User: The target is a DUF4031 domain-containing protein: MTVFIDDMYRYAIGQFRGMQMSHMIADTDAELHALATLIGMKHEWYQGDHYDVPVARRDQALVFGAVAVTWRQCGAMRRRRQVEGRCGAPEEAVRWYAGWRRAQKISTGET
The starting antibody Fv is: VH: QITLKESGPTLVKPTQTLTLTCTVSGFDRTLRKRHWIRQPPGKALEWLGVIWGFGFGSYNAAFMSRLTITKDNSKNQVVLTMNNMDPVDTATYYCARLKGIDYALLYWGQGTLVTVSS VL: DIQMTQSPSSLSASVGDRVTITCKASQDIDVYVAWYQQKPGKAPKLLIYDDSLRETGVPDRFSGSGYGTDFTFTISSLQPEDIATYFCQQGVFGPVTFGQGTKLEIK

This is the structural model for those sequences.
Amino acid sequence: MTVFIDDMYRYAIGQFRGMQMSHMIADTDAELHALATLIGMKHEWYQGDHYDVPVARRDQALVFGAVAVTWRQCGAMRRRRQVEGRCGAPEEAVRWYAGWRRAQKISTGET
Amino acid sequence: QITLKESGPTLVKPTQTLTLTCTVSGFDRTLRKRHWIRQPPGKALEWLGVIWGFGFGSYNAAFMSRLTITKDNSKNQVVLTMNNMDPVDTATYYCARLKGIDYALLYWGQGTLVTVSS
Amino acid sequence: DIQMTQSPSSLSASVGDRVTITCKASQDIDVYVAWYQQKPGKAPKLLIYDDSLRETGVPDRFSGSGYGTDFTFTISSLQPEDIATYFCQQGVFGPVTFGQGTKLEIK
């Protein structure tokens, strides 16, 4: 399964009562849209690379095979998909992004 | 080619309700998050709120009692409504949108100055 | 809410100088800080995101670094067109918040 959902719902974002959200991402848009449909999300709620999934629908996404990741992993995986075309494995994602950013600094003459 | 434009009145009397519209043109025809930010003359940017795909807003606590953000997807518009305007609400009002998957605000409207005075 | 404390509030420098502005987050925000330039009468322009990545078209003299709570924005050699106010921003945790801004002027 290459659909992932993060734990951002655990972080308060202020005044939005009853709506705590997670990011749902995938290696491909086809997989992402397919799982979004299964959990009752409308296609027009697509944010260009993810869905914002209310906590009430998060458990259903996990039942349909979405893989739980941390918000740090999700952030790195979204960048990896932008750069390499796939989210890749969550376990290495944070290290990958740190390395990629370091390589960008070297190419600009920074340490 | 995503373009954001704020429209609405430039002068509002104290106690009146401000209504501003953010119109998006280009490829952004979905339920993307849209932010409202304001800047009083010579002062820092203040985030007002954001509207999500469900039509619900998340608002800065300082404004939540008098601020509503709504979405009209058929017109690709987001509407800011702020009740009980006061001269301290004089500011340039911006709508803005994220850099794709980021928290960073890449697309900004030109802004509209709203003056609140008797 | 996460506060972004920016310093200095104003800065005067000569063309060619190295300019450094700092931003401190009240909580760990990993690398997720953005830096903006704002010229009078204009909307803010995104320069840097994810602490050190330049947005497309931003000159090499603009750079950033940091992690966790302490972030730095640098102009390596100040140019006359860099006269502006500069802001840091976060938005990953809680509501979006901005630094107070640094007004940069030429001596």
């Amino acid at each position: 399964m290459t659909v992932f959902i993060d734990d951002m719902y655990r972080y308060a974002i202020g005044q939005f009562r009853g709506m705590q959200m997670s990011h749902m991402i995938a290696d491909t848009d086809a997989e992402l849209h397919a799982l979004a449909t299964l959990i009752g999300m409308k296609h027009e709620w697509y944010q260009g690379d993810h869905y914002d999934v209310p906590v009430a629908r998060r458990d259903q996404a996990l039942v349909f095979g979405a893989v739980a990741v941390t918000w740090r992993q999700c952030g790195a995986m979204r960048r990896r998909r932008q750069v390499e075309g796939r989210c890749g494995a969550p376990e290495e994602a944070v290290r990958w992004y740190a390395g990629w950013r370091r390589a960008q600094k070297i190419s600009t003459g920074e340490t | 080619q995503i373009t954001l434009k704020e429209s609405g009145p430039t002068l509002v009397k104290p106690t009146q309700t401000l209504t501003l519209t953010c119109t998006v043109s280009g490829f952004d025809r979905t339920l993307r998050k849209r932010h409202w930010i304001r800047q009083p003359p010579g002062k820092a940017l203040e985030w007002l709120g954001v509207i999500w795909g469900f039509g619900f807003g998340s608002y800065n606590a300082a404004f939540m009692s008098r601020l509503t953000i709504t979405k009209d997807n058929s017109k690709n518009q987001v509407v800011l409504t702020m009740n009980n305007m006061d001269p301290v609400d004089t500011a340039t009002y911006y709508c803005a949108r994220l850099k794709g998957i980021d928290y960073a605000l890449l697309y900004w409207g030109q802004g509209t100055l709203v003056t609140v005075s008797s | 809410d996460i506060q972004m404390t920016q310093s200095p509030s104003s800065l005067s420098a000569s063309v060619g100088d190295r300019v450094t502005i700092t931003c401190k987050a009240s909580q760990d925000i990993d690398v997720y800080v953005a830096w903006y330039q704002q010229k009078p009468g204009k909307a803010p322009k995104l320069l840097i995101y994810d602490d050190s990545l330049r947005e497309t078209g931003v000159p090499d003299r603009f750079s950033g670094s940091g992690y966790g709570t302490d972030f730095t924005f640098t102009i390596s050699s100040l140019q006359p067109e860099d006269i502006a106010t500069y802001f840091c921003q976060q938005g990953v945790f809680g509501p979006v918040t901005f630094g107070q801004g640094t007004k940069l002027e030429i001596k």
How does it sit?

Reply: All structures and binding outcomes here are computed, with none measured. H: and L: mark the binder's heavy and light chains, target residues have no prefix, and numbering is sequential along each chain.

CDR-H1 lies against Glu44, Gln47 and Asp52, while CDR-H2 aromatics cover a hydrophobic patch including Phe16, Met19, Met21 and Trp45. CDR-H3 reaches Asp49, Arg78 and Arg79. The light chain surrounds Trp71 and pairs aspartates with Arg72, Arg79 and Arg101. Each round is compared with the baseline, the best design so far.

User: What does H:K33F/L:D28I/L:D30E do?

Reply: H:Lys33 has a salt bridge to Asp52 and a backbone hydrogen bond to Gln47. Both light-chain aspartates pair with Arg72, and L:Asp30 also touches Trp71. The variant ranks far lower, with no reliable pose. Lost charge pairs are a plausible cause, but no single substitution can be blamed.

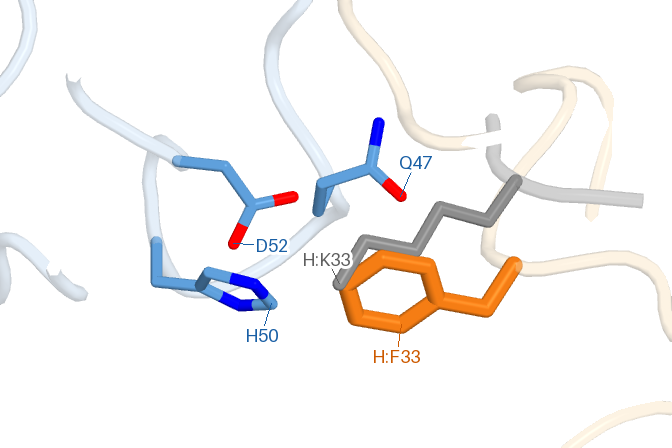
H:K33F near Gln47, His50 and Asp52, with the old side chain gray, the new one orange and target residues blue. In every panel, a dashed line is a polar contact in that particular model; the text goes by what most predictions agree on, which may be fewer bonds.

User: And L:D28T alone?

Reply: L:Asp28 forms a salt bridge with Arg72. Predicted binding is essentially unchanged. Threonine makes no lasting contact, so this bridge seems dispensable, perhaps because L:Asp30 also pairs with Arg72.

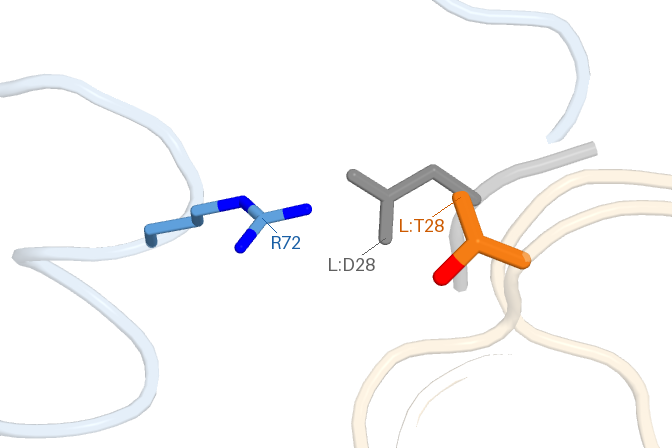
L:D28T beside Arg72.

User: What about H:S58M/H:Y59R/L:V31D?

Reply: H:Ser58 grazes Gln15 and Phe16, H:Tyr59 has no persistent contact, and L:Val31 rests against Arg101. Predicted affinity decreases. The pose is too uncertain for contacts to explain why.

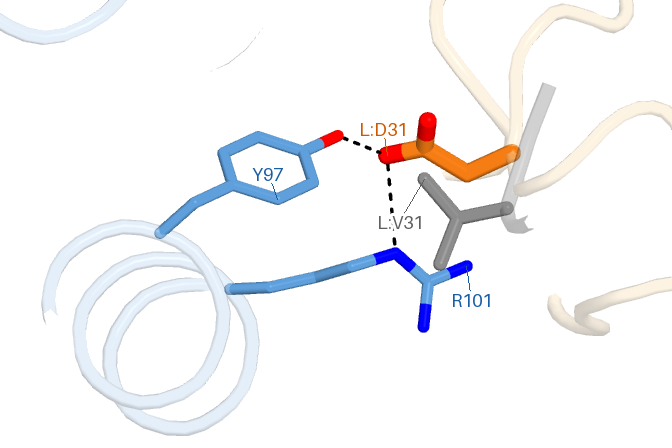
L:V31D with Tyr97 and Arg101.

User: How does H:F56G fare?

Reply: H:Phe56 lies against Phe16. The variant ranks about level. Glycine loses that contact, as does H:Trp52, while L:Arg54 gains a hydrogen bond to Thr108. The ring appears optional.

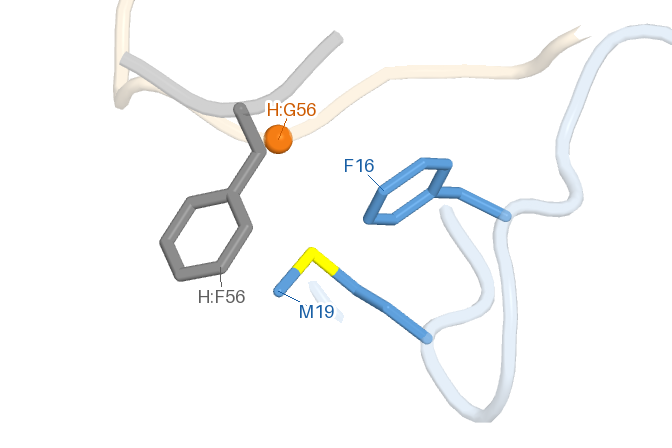
H:F56G near Phe16 and Met19.

User: What happens with L:L53F?

Reply: L:Leu53 sits against Trp100 and Gln104 on a target helix. Predicted binding is reduced. No dependable pose emerges, so it is only an inference that the larger, rigid ring fits poorly.

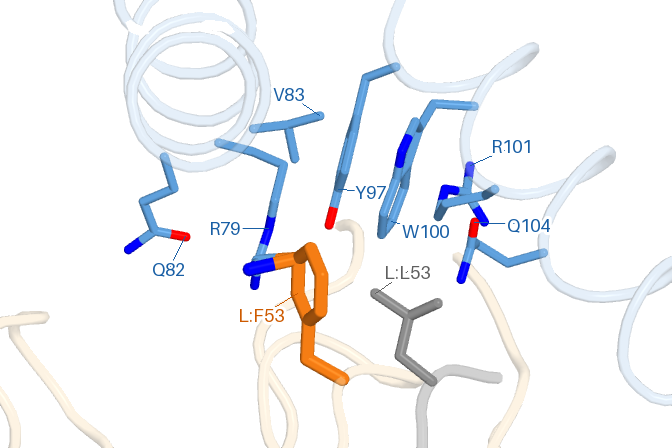
L:L53F among target residues including Tyr97, Trp100, Arg101 and Gln104.

User: And L:Y32E?

Reply: L:Tyr32 leans on Trp71. This design ranks lower, and its placement is uncertain. Despite the arginines nearby, a carboxylate probably cannot replace an aromatic surface against tryptophan.

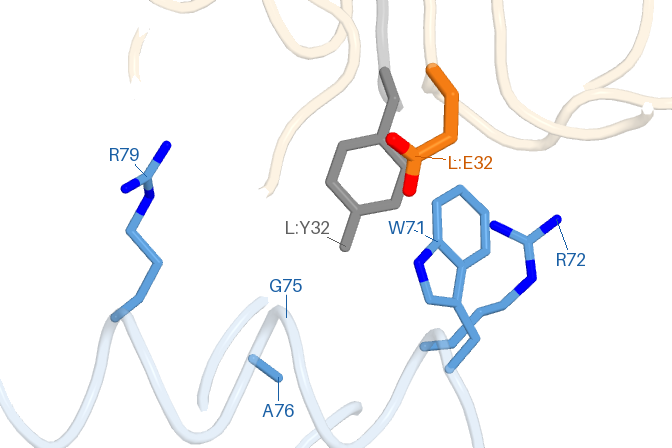
L:Y32E near Trp71, Arg72 and Arg79.

User: What does H:G53A do?

Reply: H:Gly53 hydrogen-bonds to Trp45 through its backbone. Predicted affinity increases, and this becomes the baseline. Alanine packs against Trp45 in place of that bond, while L:Tyr32 gains contact with Arg79 and L:Tyr67 hydrogen-bonds to Arg72. The methyl probably gives the indole a nonpolar partner, though the distant gains may contribute.

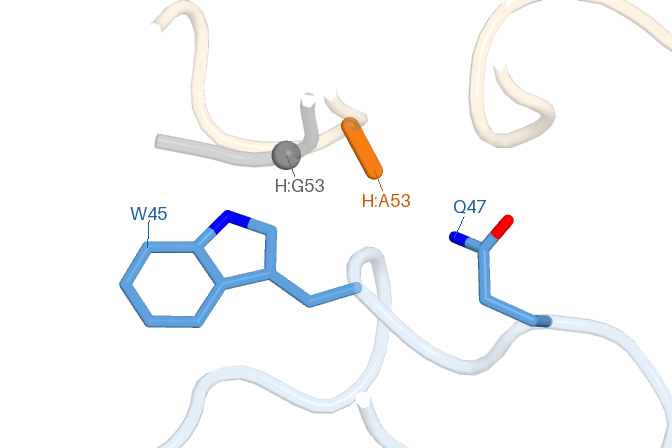
H:G53A beside Trp45 and Gln47.

User: How about H:I101G?

Reply: In this baseline, H:Ile101 only brushes Arg78, Arg79 and Gln82. The variant ranks far higher and is carried forward. Glycine makes a backbone hydrogen bond to Arg78, while H:Trp47 gains contact with Phe16 and H:Met64 with Gln15. Shedding a bulky, little-used side chain may let the backbone approach this polar surface.

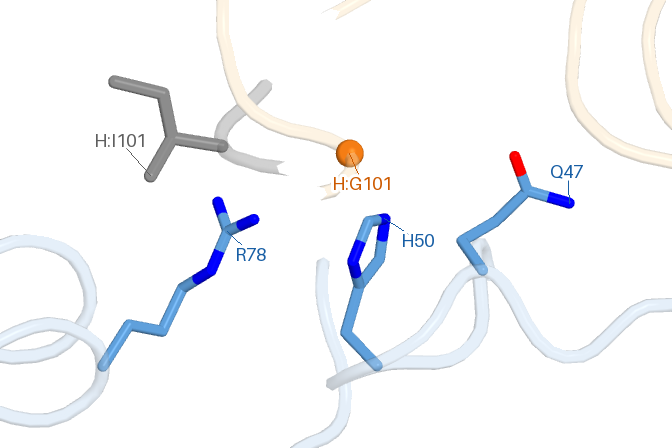
H:I101G near Gln47, His50 and Arg78, with the old binder superimposed on the new pose.

User: What comes of L:F93L?

Reply: L:Phe93 contacts Met8, Tyr11 and Trp71. Predicted affinity holds about steady, so phenylalanine stays. Leucine reaches the same residues, suggesting that hydrophobic bulk suffices here without aromaticity.

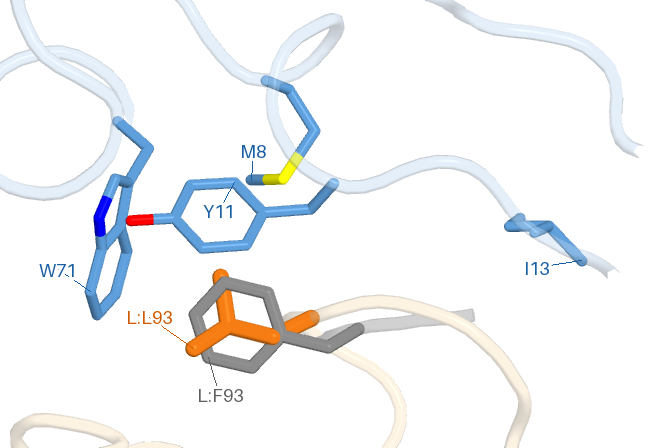
L:F93L with Met8, Tyr11, Ile13 and Trp71.

User: And H:G100I/H:D102S/L:P95G?

Reply: H:Gly100 skims Gln47, Asp49 and Arg78, H:Asp102 forms salt bridges with Arg78 and Arg79, and L:Pro95 rests on Phe16. Predicted binding is improved, and all three substitutions enter the baseline.

H:Ile100 packs against Gly48 and Asp49 and makes a backbone hydrogen bond to Gln82. The H:Gly101 backbone trades its bond to Arg78 for one to Asp49. H:Ser102 only grazes the arginines, and L:Gly95 scarcely reaches Ile13. The new packing may outweigh the lost salt bridges, but no substitution is tested separately.

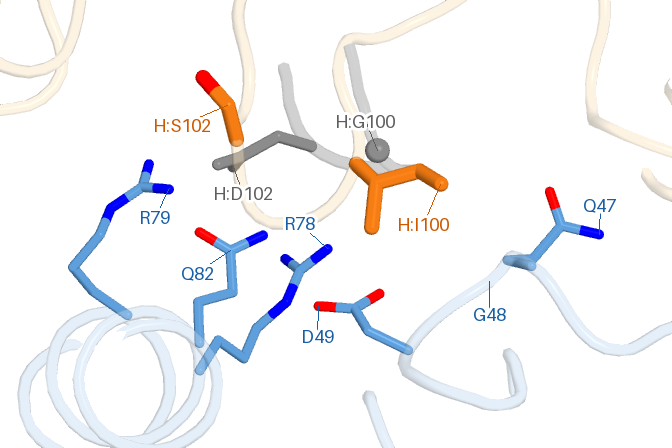
H:G100I/H:D102S near Gly48, Asp49, Arg78, Arg79 and Gln82.

User: What about H:Y103F?

Reply: H:Tyr103 lightly touches Met8, His23, Trp71 and Arg78. The ranking hardly moves, and tyrosine stays. Phenylalanine settles against Met8, so the hydroxyl seems to add little.

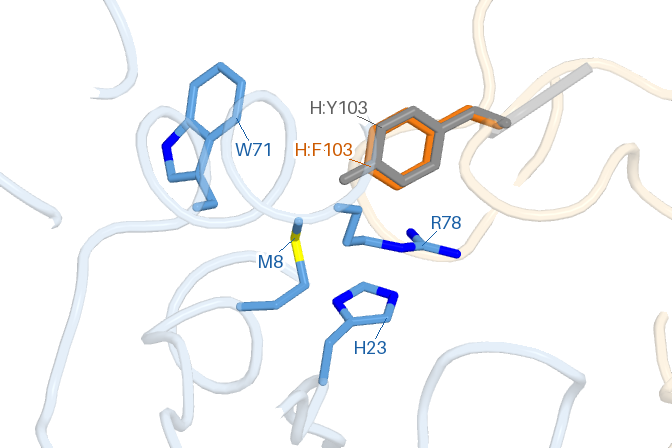
H:Y103F among Met8, His23, Trp71 and Arg78.

User: How does L:V31T fare?

Reply: L:Val31 lies against Arg101. Predicted binding is about the same, so valine is retained. Threonine keeps that contact and adds packing and a hydrogen bond with Tyr97. Losses elsewhere, including the bond from H:Gly101 to Asp49, may offset the gain.

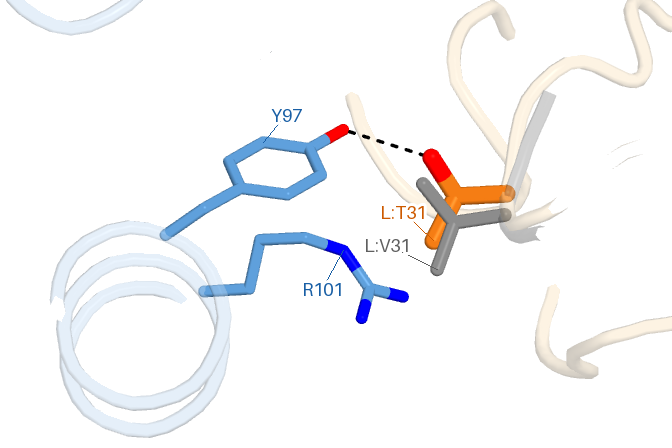
L:V31T beside Tyr97 and Arg101.

User: What happens with L:D30I?

Reply: L:Asp30 packs against Trp71 and Arg72 and forms a salt bridge with the latter. Predicted affinity decreases sharply. Isoleucine touches both residues but cannot pair with the charge. L:Asp50 and L:Leu53 also lose packing with Tyr97, and L:Tyr49 with Arg79. The carboxylate here probably matters much more than that of L:Asp28.

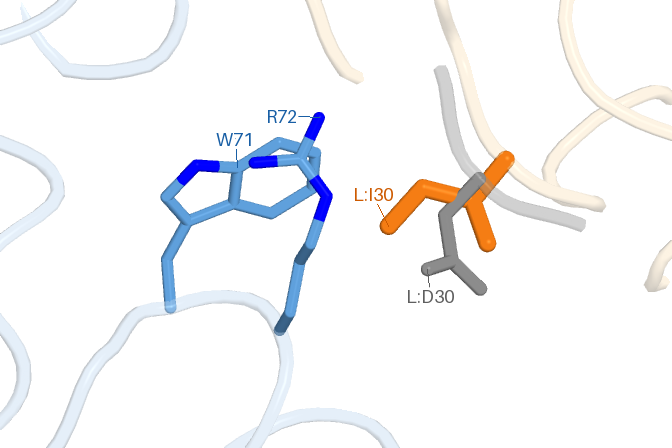
L:D30I with Trp71 and Arg72.

User: And H:G101K/L:D50Q/L:F93L?

Reply: The H:Gly101 backbone bonds to Asp49 and Arg79. L:Asp50 has a salt bridge to Arg79 and a hydrogen bond to Tyr97, and L:Phe93 contacts Met8, Tyr11 and Trp71. The combination ranks far lower.

Lysine lies against Asp49 and Gln82 without glycine's backbone bonds, glutamine hydrogen-bonds to Arg79 and Tyr97 but lacks the charge, and leucine loses Met8. H:Leu31 also loses its backbone bond to Glu44. Since L:F93L alone is neutral on an earlier baseline, suspicion falls on the other two, which both make the binder more positive near Arg79. Their effects cannot be separated.

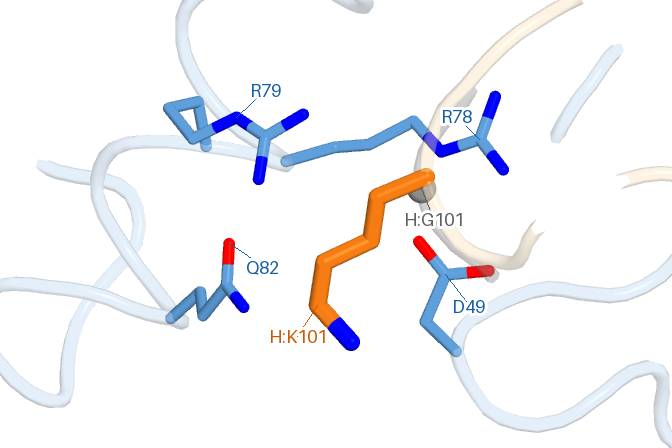
H:G101K near Asp49, Arg78, Arg79 and Gln82.

User: What does H:F56Y do?

Reply: H:Phe56 now rests on Met19. Predicted binding is effectively unchanged, and the baseline stands. Tyrosine keeps that contact, and H:Tyr59 gains a backbone-to-backbone hydrogen bond with Arg17. As with glycine earlier, the position looks permissive.

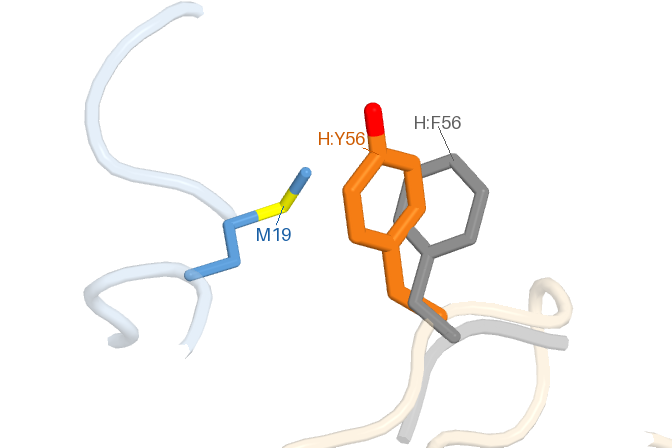
H:F56Y beside Met19.

User: How about L:G94R?

Reply: L:Gly94 has no stable contact with the target. The variant ranks alongside the baseline and is not adopted. Arginine merely brushes Ala12, Ile13 and Gln15, probably too loosely to matter. H:Trp47 and H:Trp52 gain contact with Ile13, while L:Phe93 loses Met8.

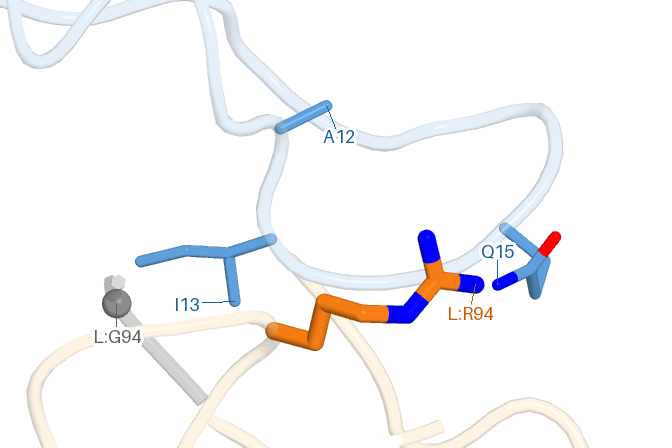
L:G94R near Ala12, Ile13 and Gln15, with the old binder superimposed on the new pose.

User: Which design is best overall?

Reply: It carries H:G53A/H:G100I/H:I101G/H:D102S/L:P95G, ranks far higher than the start and has a confidently predicted interface. Its sequence is: VH: QITLKESGPTLVKPTQTLTLTCTVSGFDRTLRKRHWIRQPPGKALEWLGVIWAFGFGSYNAAFMSRLTITKDNSKNQVVLTMNNMDPVDTATYYCARLKIGSYALLYWGQGTLVTVSS VL: DIQMTQSPSSLSASVGDRVTITCKASQDIDVYVAWYQQKPGKAPKLLIYDDSLRETGVPDRFSGSGYGTDFTFTISSLQPEDIATYFCQQGVFGGVTFGQGTKLEIK

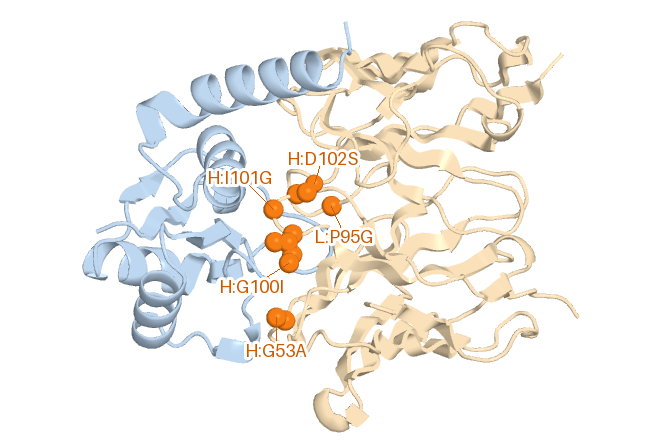
The final complex, with the target pale blue, the binder pale orange and side chains that differ from the start as orange spheres.

User: What does this target want from a binder?

Reply: The predictions favor acidic light-chain residues facing the target's helical arginines. The evidence is clearest for L:Asp30 at Arg72. L:Asp50 at Arg79, like the H:Lys33 bridge to Asp52, is tested only in combination, and L:Asp51 at Arg101 is untested.

They also favor nonpolar surfaces of suitable size: aromatic L:Tyr32 and a hydrophobic residue at L:93 against Trp71, L:Leu53 against Trp100, and small H:Ala53 against Trp45. H:Trp52 and H:Phe54 cover the patch around Met21, though neither is varied. In CDR-H3, the preference is for glycine at H:101 with its backbone free to bond, flanked by H:Ile100 and H:Ser102, which are supported only jointly with L:Gly95.

The changes to avoid are a hydrophobic replacement for L:Asp30, an acid at L:32, a ring at L:53 and bulk at H:101. H:56, H:103, L:28 and L:94 tolerate the single substitutions tried, and L:31 accepts threonine, all without a clear predicted gain.